# Mutating a minibinder against UBH-4

The target is the UCH catalytic domain of ubiquitin carboxyl-terminal hydrolase ubh-4 from Caenorhabditis elegans.

Target sequence: SWCLIESDPGVFTEMLRGFGVDGLQVEELYSLDDDKAMTRPTYGLIFLFKWRQGDETTGIPSDKQNIFFAHQTIQNACATQALINLLMNVEDTDVKLGNILNQYKEFAIDLDPNTRGHCLSNSEEIRTVHNSFSRQTLFELDIKGGESEDNYHFVTYVPIGNKVYELDGLRELPLEVAEFQKEQDWIEAIKPVIQQRMQKYSEGEITFNLMALVP

Starting binder sequence: GSALPNAEEYPATLLGDHGLIPADRALVRLEVDRAEVTVPRESRLSVGEEVEVFLLENGRPAESLRSRIVERWVEDGNLVVRARVREHRFIH

A model of the two together, with the target as the first chain:
């Protein structure tokens, strides 16, 4: 069974440490307009929101084999599945994923997205790390009612080659959402897409947050 | 246990409810939807469990057998599980 996890960048950073990932953290972003806040390399963006129904996304579906993509198969572990999808595509040779995630990647890299998701959902090692950050493990809570009201859905954005992809484990395929030049910061290429989505959700009173995977 | 005559032997990895389990071998006879997979004795596998048997080529998954365990026994210090194959897929 997979426990519910708080949607908190500190928890996600500790989860990276639990998997054995070193030298990376998850930070909340309030805006993409602050160039000084984005002076560090950004390996990916994480966009989360509480309401999923009726969401429209524009992009070109991509089935290219150089993109690691796993379908989401676990309702309670949206964040963990999204984070792993993102990490599998980080190409920096100085980033170390640790034994748990490396073993998963080495086996799953040849599989289709559905089977990748199944391998993830059945991994006792990944589930154990995820569950160690449950509310009951980190903090005693007297929870009454409404657990489904706190569920976020997670999508991620990652540069691969000269293109930016949106990875949503509930969709069939990754979506190509931007293209950038070799010397262009990929964040500048995706910024209009993310800002438009943030504005749409703010105007629609949909709770959302943006986080970044950084050193 | 029983023998599986005319079966083809593959190196394999099995995916169960508790994750991936490297197998010593899988004996597969698809015309009767049967596989017998040899794994370490202490592997956590149960009769009735849905499993996926990955047949390996050069250490990498090449085929997949989505199956259900129908029998288990110990043979020569290893756990053997017999699975009824429900679906056979090529990974490429």
């Amino acid at each position: 069974s997979w426990c519910l996890i708080e949607s908190d960048p500190g928890v996600f950073t500790e989860m990276l440490r639990g998997f054995g990932v070193d030298g990376l953290q998850v930070e909340e972003l309030y805006s993409l307009d602050d160039d000084k806040a984005m002076t560090r390399p950004t390996y990916g963006l994480i966009f989360l929101f509480k309401w999923r129904q009726g969401d429209e996304t524009t992009g070109i579906p991509s089935d290219k084999q150089n993109i690691f993509f796993a379908h989401q198969t676990i309702q309670n572990a949206c964040a963990t599945q999204a984070l792993i999808n993102l990490l599998m595509n980080v190409e920096d040779t100085d980033v170390k994923l640790g034994n748990i995630l490396n073993q998963y990647k080495e086996f799953a890299i040849d599989l289709d997205p559905n089977t990748r998701g199944h391998c993830l959902s059945n991994s006792e090692e990944i589930r154990t790390v995820h569950n160690s950050f449950s509310r009951q493990t980190l903090f005693e809570l007297d929870i009454k009612g409404g657990e489904s009201e706190d569920n976020y859905h997670f999508v991620t954005y990652v540069p691969i080659g000269n293109k930016v992809y949106e990875l949503d484990g509930l969709r069939e395929l990754p979506l190509e959402v931007a293209e950038f030049q070799k010397e262009q910061d990929w964040i500048e290429a995706i910024k209009p897409v993310i800002q438009q989505r943030m504005q749409k959700y703010s105007e629609g009173e949909i709770t959302f947050n943006l986080m970044a995977l950084v050193p | 246990g029983s023998a599986l005559p005319n079966a083809e032997e593959y190196p394999a990895t099995l995916l169960g409810d508790h994750g991936l389990i490297p197998a010593d071998r899988a004996l597969v006879r698809l015309e009767v939807d049967r596989a017998e997979v040899t794994v370490p004795r202490e592997s956590r596998l149960s009769v009735g469990e849905e499993v996926e048997v990955f047949l390996l080529e050069n250490g990498r998954p090449a085929e997949s057998l989505r199956s259900r365990i129908v029998e288990r026994w110990v043979e020569d210090g290893n756990l053997v599980v017999r699975a009824r194959v429900r679906e056979h897929r090529f990974i490429h």

All structures and binding effects described here are predicted by computation, not measured.

## Step 1: G19A and A83V

The binder's G19, in a loop, forms a backbone-to-backbone hydrogen bond with target N122, while its A83, in strand 7, has no steady target contact. With both enlarged, the design ranks better and becomes the running best.

A19 keeps a backbone hydrogen bond to target N122, and binder L20 shifts its packing from target F107 to N122. Alanine may restrain the loop, and valine generally suits strands, but their contributions cannot be separated.

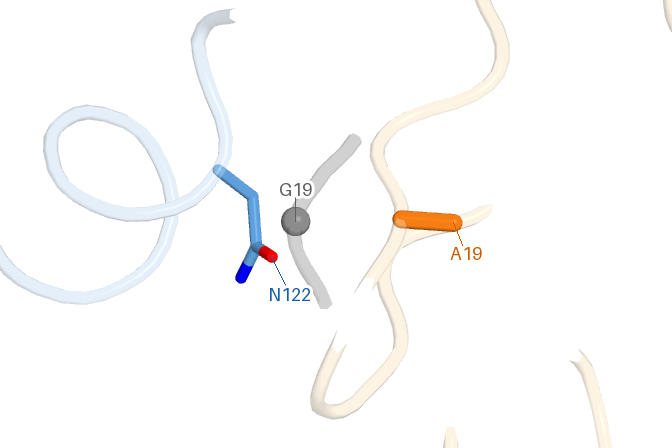
G19A beside target N122, with the old binder laid onto the new pose; the old side chain is gray, the new one orange and the target blue. These views use one predicted model apiece and draw its polar contacts as dashes; the text counts only contacts that most of the models share.

## Step 2: S2A, P22Y and D24G

None of these binder residues steadily touches the target: S2 lies in a loop, P22 in strand 2 and D24 in strand 3. The mutations are predicted to strengthen binding, and all three are carried forward.

Y22 now lies against target Q103 and F107, and the backbone hydrogen bond to target N122 passes from binder A19 to L20. Tyrosine plausibly helps by laying a broad ring against the phenylalanine, although it is not tested alone.

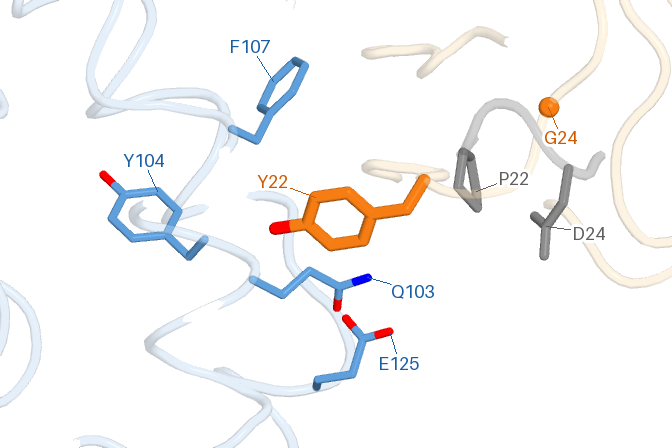
P22Y and D24G, with target Q103, Y104, F107 and E125.

## Step 3: G16S and L56E

Binder G16, in a loop, makes a backbone hydrogen bond to target N122, and binder L56, in strand 5, rests on target F107. The modelled interaction is essentially unchanged, so the running best stays.

S16 preserves the hydrogen bond. E56 only grazes target F107, as expected of a charged group beside a nonpolar ring, while binder I91 gains contact with target L111. The leucine's contact may be dispensable, or its loss offset.

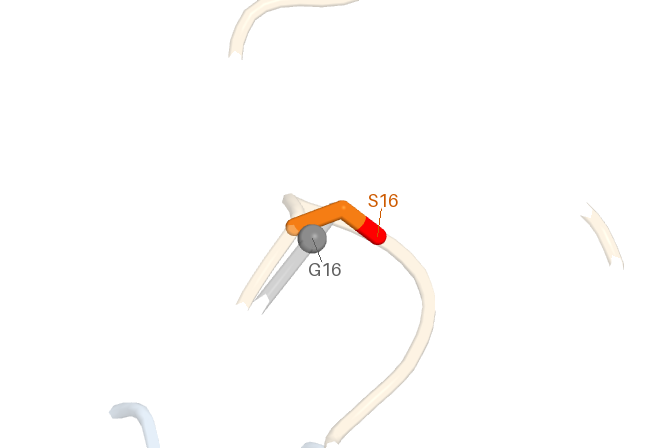
The binder's G16S mutation in close-up.

## Step 4: G16S, V32R and L56E

The same mutations at G16 and L56, which contact target N122 and F107 respectively, are joined by one at V32, a binder loop residue without steady target contact. This design is expected to be a much weaker binder and is dropped.

R32 finds no steady partner on the target, yet binder L20 stops packing against target N122, and binder F54 leaves target L111. Only V32R distinguishes this step from step 3, so it is costly in this combination, perhaps indirectly through the binder's own structure.

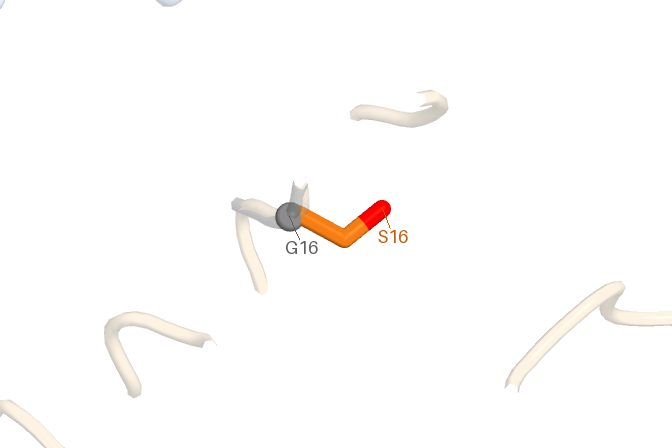
A close view of G16S in the binder.

## Step 5: G16S, R29D and V32R

G16S and V32R now accompany a charge reversal in the binder's strand 3. Of the old residues, only G16 has a steady target partner, N122. The combination is predicted to be harmless but brings no gain, and is not kept.

S16 retains the backbone hydrogen bond, and the other contacts hold. Arginine at position 32 is therefore tolerable in some settings. Removing the positive charge of binder R29 or retaining L56 might accommodate it; the contacts do not settle this.

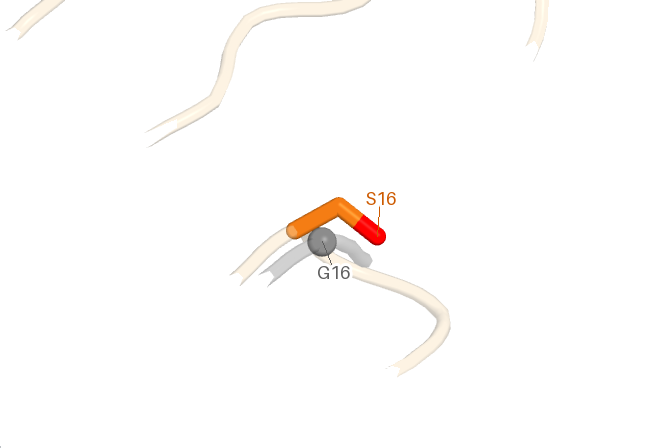
Binder position 16, with serine replacing glycine.

## Step 6: A19G, Y22P and S46E

Two binder positions revert: A19, which brushes target N122, and Y22, which covers target Q103 and F107. The binder's loop residue S46 has no lasting target contact. The modelled interaction gets weaker, and the running best stands.

G19 recovers its backbone-to-backbone bond with target N122, but P22 loses the tyrosine's contacts. Binder L15 also leaves target H118 and N122, and binder L20 leaves target C119. Restored polar contacts, including a salt bridge from binder R44 to target E124, apparently fail to repay the lost packing.

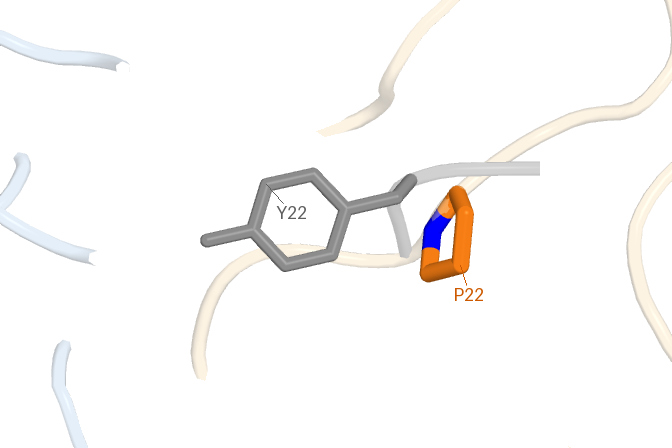
Y22P, with the old binder superimposed on the new pose.

## Step 7: A19G, Y22P and D33R

The same reversions, beside target N122, Q103 and F107, come with a mutation at D33, a strand 4 residue with no steady target contact. The design ranks far worse and is discarded.

Again the tyrosine's packing disappears, and this time binder L20 also loses its backbone bond to target N122. R33 makes no steady target contact, so any cost beyond that of step 6 is probably indirect.

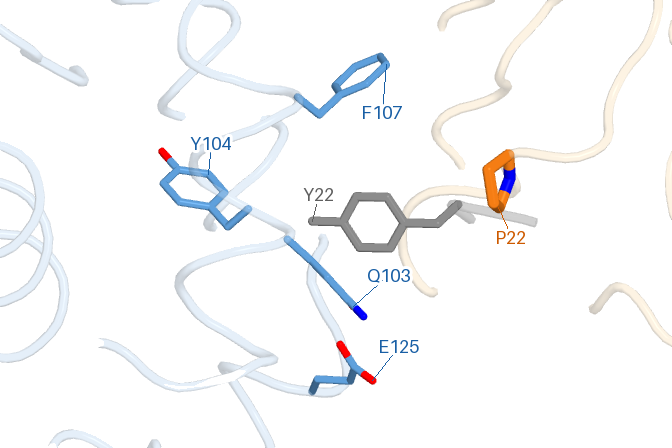
Y22P, shown with target Q103, Y104, F107 and E125.

## Step 8: A7S, G16S and A23G

All three positions lie in binder loops, and only G16 steadily engages the target, through its backbone bond to N122. The set is predicted to be slightly helpful, making this the running best.

S16 keeps that bond, and binder I91 adds packing against target L111. The contacts do not clearly explain the small gain, since the same addition appears in step 3 without benefit.

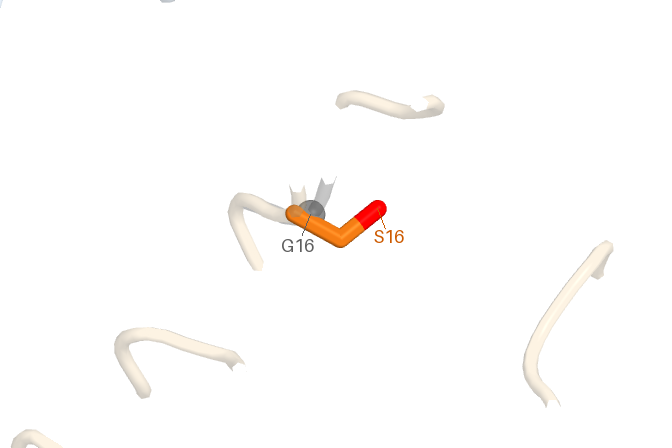
The G16S site on the binder.

## Step 9: D17S, L20M and G59V

Binder L20, in strand 2, nestles against target C119, N122 and S123 and bonds backbone to backbone with N122. The binder's loop residues D17 and G59 lightly touch target N122 and E106, respectively. These mutations are predicted to weaken binding greatly and are not kept.

No reliable bound arrangement emerges, so new contacts cannot be read. Flexible methionine may fit the leucine's site poorly, or valine may strain a loop that favors glycine.

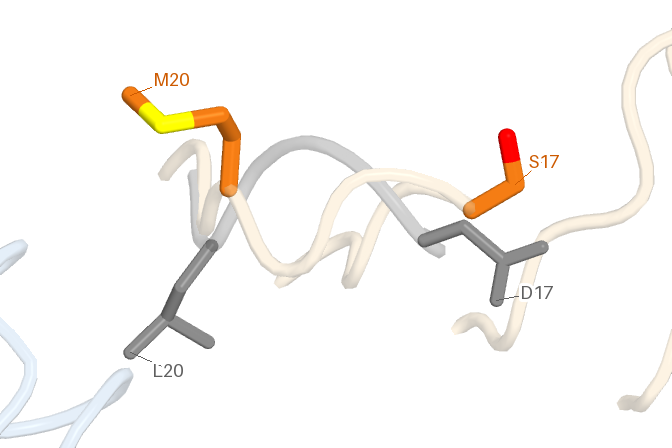
L20M and D17S, with the old binder overlaid on the new pose.

## Step 10: H18L, L20I and Y22L

Binder H18, in a loop, grazes target N122. Binder L20 contacts target C119, N122 and S123, and binder Y22 meets target Q103 and F107. The result is expected to be a far weaker binder, leaving the running best in place.

Its placement on the target is uncertain. All three replacements are hydrophobic, which suggests that shape matters too: isoleucine branches closer to the backbone than leucine, and leucine lacks tyrosine's flat ring. No single mutation can be blamed.

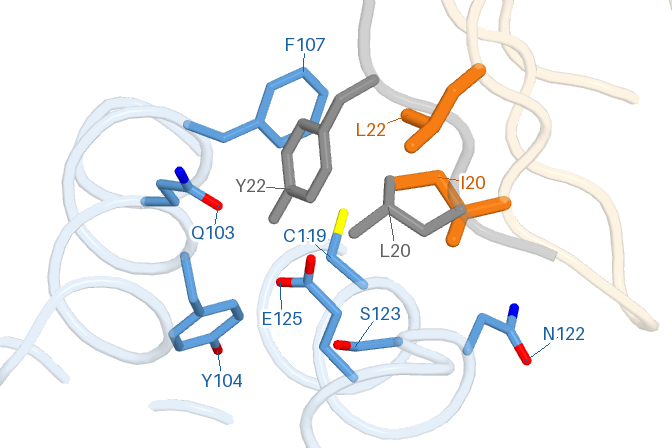
L20I and Y22L, with target residues including Q103, F107, C119, N122 and S123.

## Step 11: A19G, Y22G and E63Q

Glycines replace binder A19, lightly touching target N122, and binder Y22, lying on target Q103 and F107. The binder's E63, in strand 6, has no steady target partner. The modelled interaction gets much weaker, and the mutations are dropped.

G19 makes a backbone hydrogen bond to target N122, but binder S16 loses its own. G22 holds no target contact, and binder L15 leaves target H118 and C119. Two added glycines probably loosen this segment as well as removing packing surface.

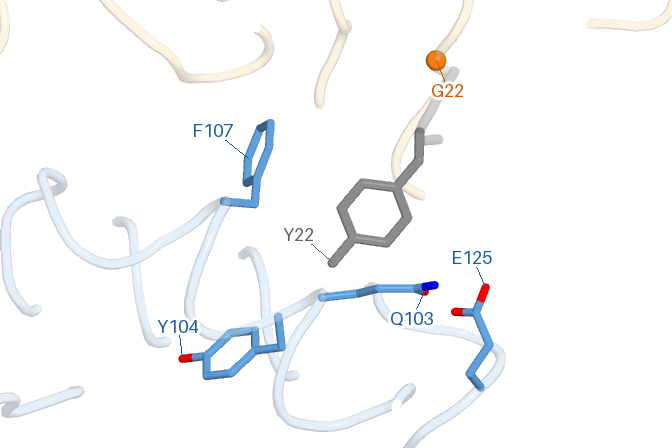
Y22G, with target Q103, Y104, F107 and E125.

## Step 12: S46E, L56E and R86D

Acidic side chains replace the binder's loop residue S46, strand 5 residue L56 and strand 7 residue R86. Only L56 steadily touches the target, at F107. The design ranks about the same, so the running best is retained.

E56 scarcely reaches target F107, while binder H18 gains a backbone hydrogen bond to target N122. Together with step 3, this suggests that position 56 is a forgiving part of the packing around that ring.

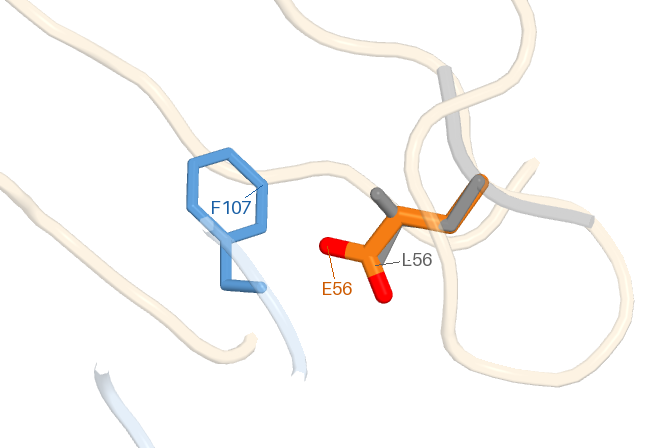
L56E beside target F107.

## Step 13: L15T, A19Y and R60A

Binder L15, in strand 1, sits against target H118, C119 and N122, and binder A19 brushes N122. In strand 6, binder R60 forms a salt bridge with target D110. The combination is predicted to be very harmful and is set aside.

T15 trades the leucine's packing for a hydrogen bond to target N122. Y19 only skims target N122, E124 and R127, and A60 cannot form the salt bridge. New hydrogen bonds seem a poor exchange here, perhaps because polar groups must give up water to make them.

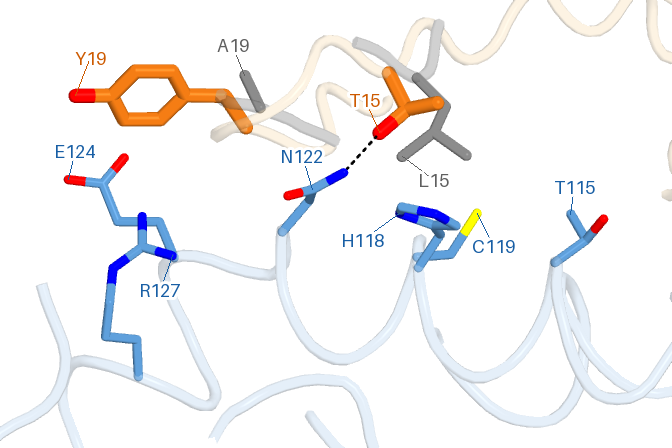
L15T and A19Y, with target T115, H118, C119, N122, E124 and R127.

## Step 14: Y22P, A26S and E31D

Binder Y22 covers target Q103 and F107, whereas the binder's A26, in strand 3, and E31, in a loop, lack steady target contacts. This variant ranks far worse and is not carried forward.

P22 no longer engages the target, binder L56 leaves target F107, and the salt bridge from binder R60 to target D110 breaks. Losing the tyrosine is the likeliest cause, given steps 6, 7 and 11, though the other mutations may contribute.

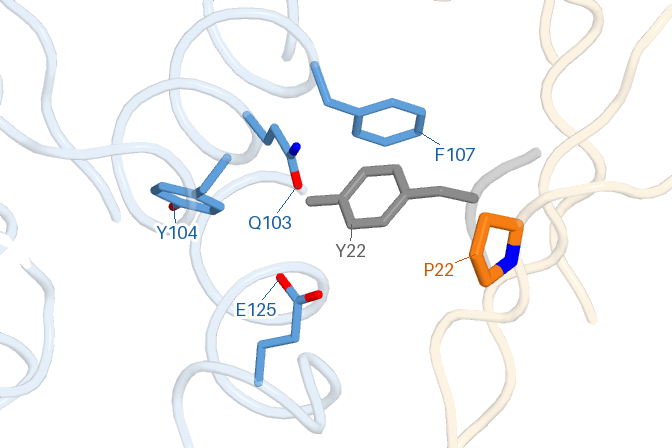
The Y22P site, with target Q103, Y104, F107 and E125.

## Step 15: T13D, A19R and Y22Q

Binder T13, in strand 1, and Y22 both lean on target F107, with Y22 also reaching target Q103. Binder A19 grazes target N122. The mutations are predicted to weaken binding sharply, and the running best is unchanged.

The binder cannot be placed with confidence. A plausible reading is that charged aspartate and polar glutamine make poor neighbors for the nonpolar ring of target F107, although the arginine may also matter.

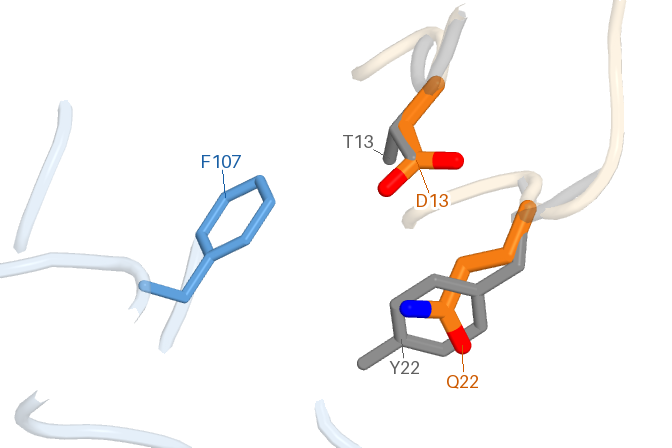
Y22Q and T13D near target F107, with the old binder laid onto the new pose.

## The final design

The overall best is the design from step 8, carrying S2A, A7S, G16S, G19A, P22Y, A23G, D24G and A83V. It ranks far better than the start, and its interface is predicted with confidence.

Final binder sequence: GAALPNSEEYPATLLSDHALIYGGRALVRLEVDRAEVTVPRESRLSVGEEVEVFLLENGRPAESLRSRIVERWVEDGNLVVRVRVREHRFIH

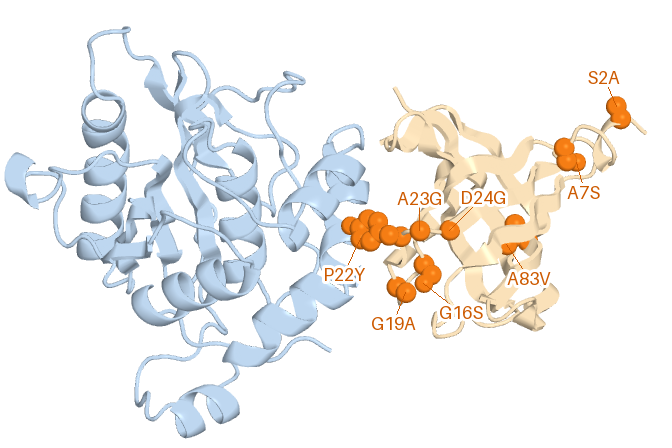
The final complex, with the target pale blue, the binder pale orange and side chains that differ from the start as orange spheres.

## What this target wants from a binder

The predictions favor uncharged packing around the target's helical F107 and nearby loop residue L111. Binder T13, Y22, F54, L56 and P61 surround the former, while binder F54, P61 and I91 cover the latter. Tyrosine at position 22 has the most support: every variant replacing it ranks worse, although each carries other mutations. Position 56, by contrast, can accept glutamate.

Around target H118, C119, N122 and S123, the favored arrangement has leucines at binder positions 15 and 20, with backbone hydrogen bonds from positions 16 and 20 to target N122. The best design also keeps a small alanine at position 19 and an arginine at position 60, paired with target D110.

The predictions argue against adding charge at binder position 13, reshaping the leucines at 15 and 20, or trading packing for hydrogen bonds, though these lessons come from combined mutations. Even positions without steady target contact deserve care, as the context-dependent cost of V32R shows.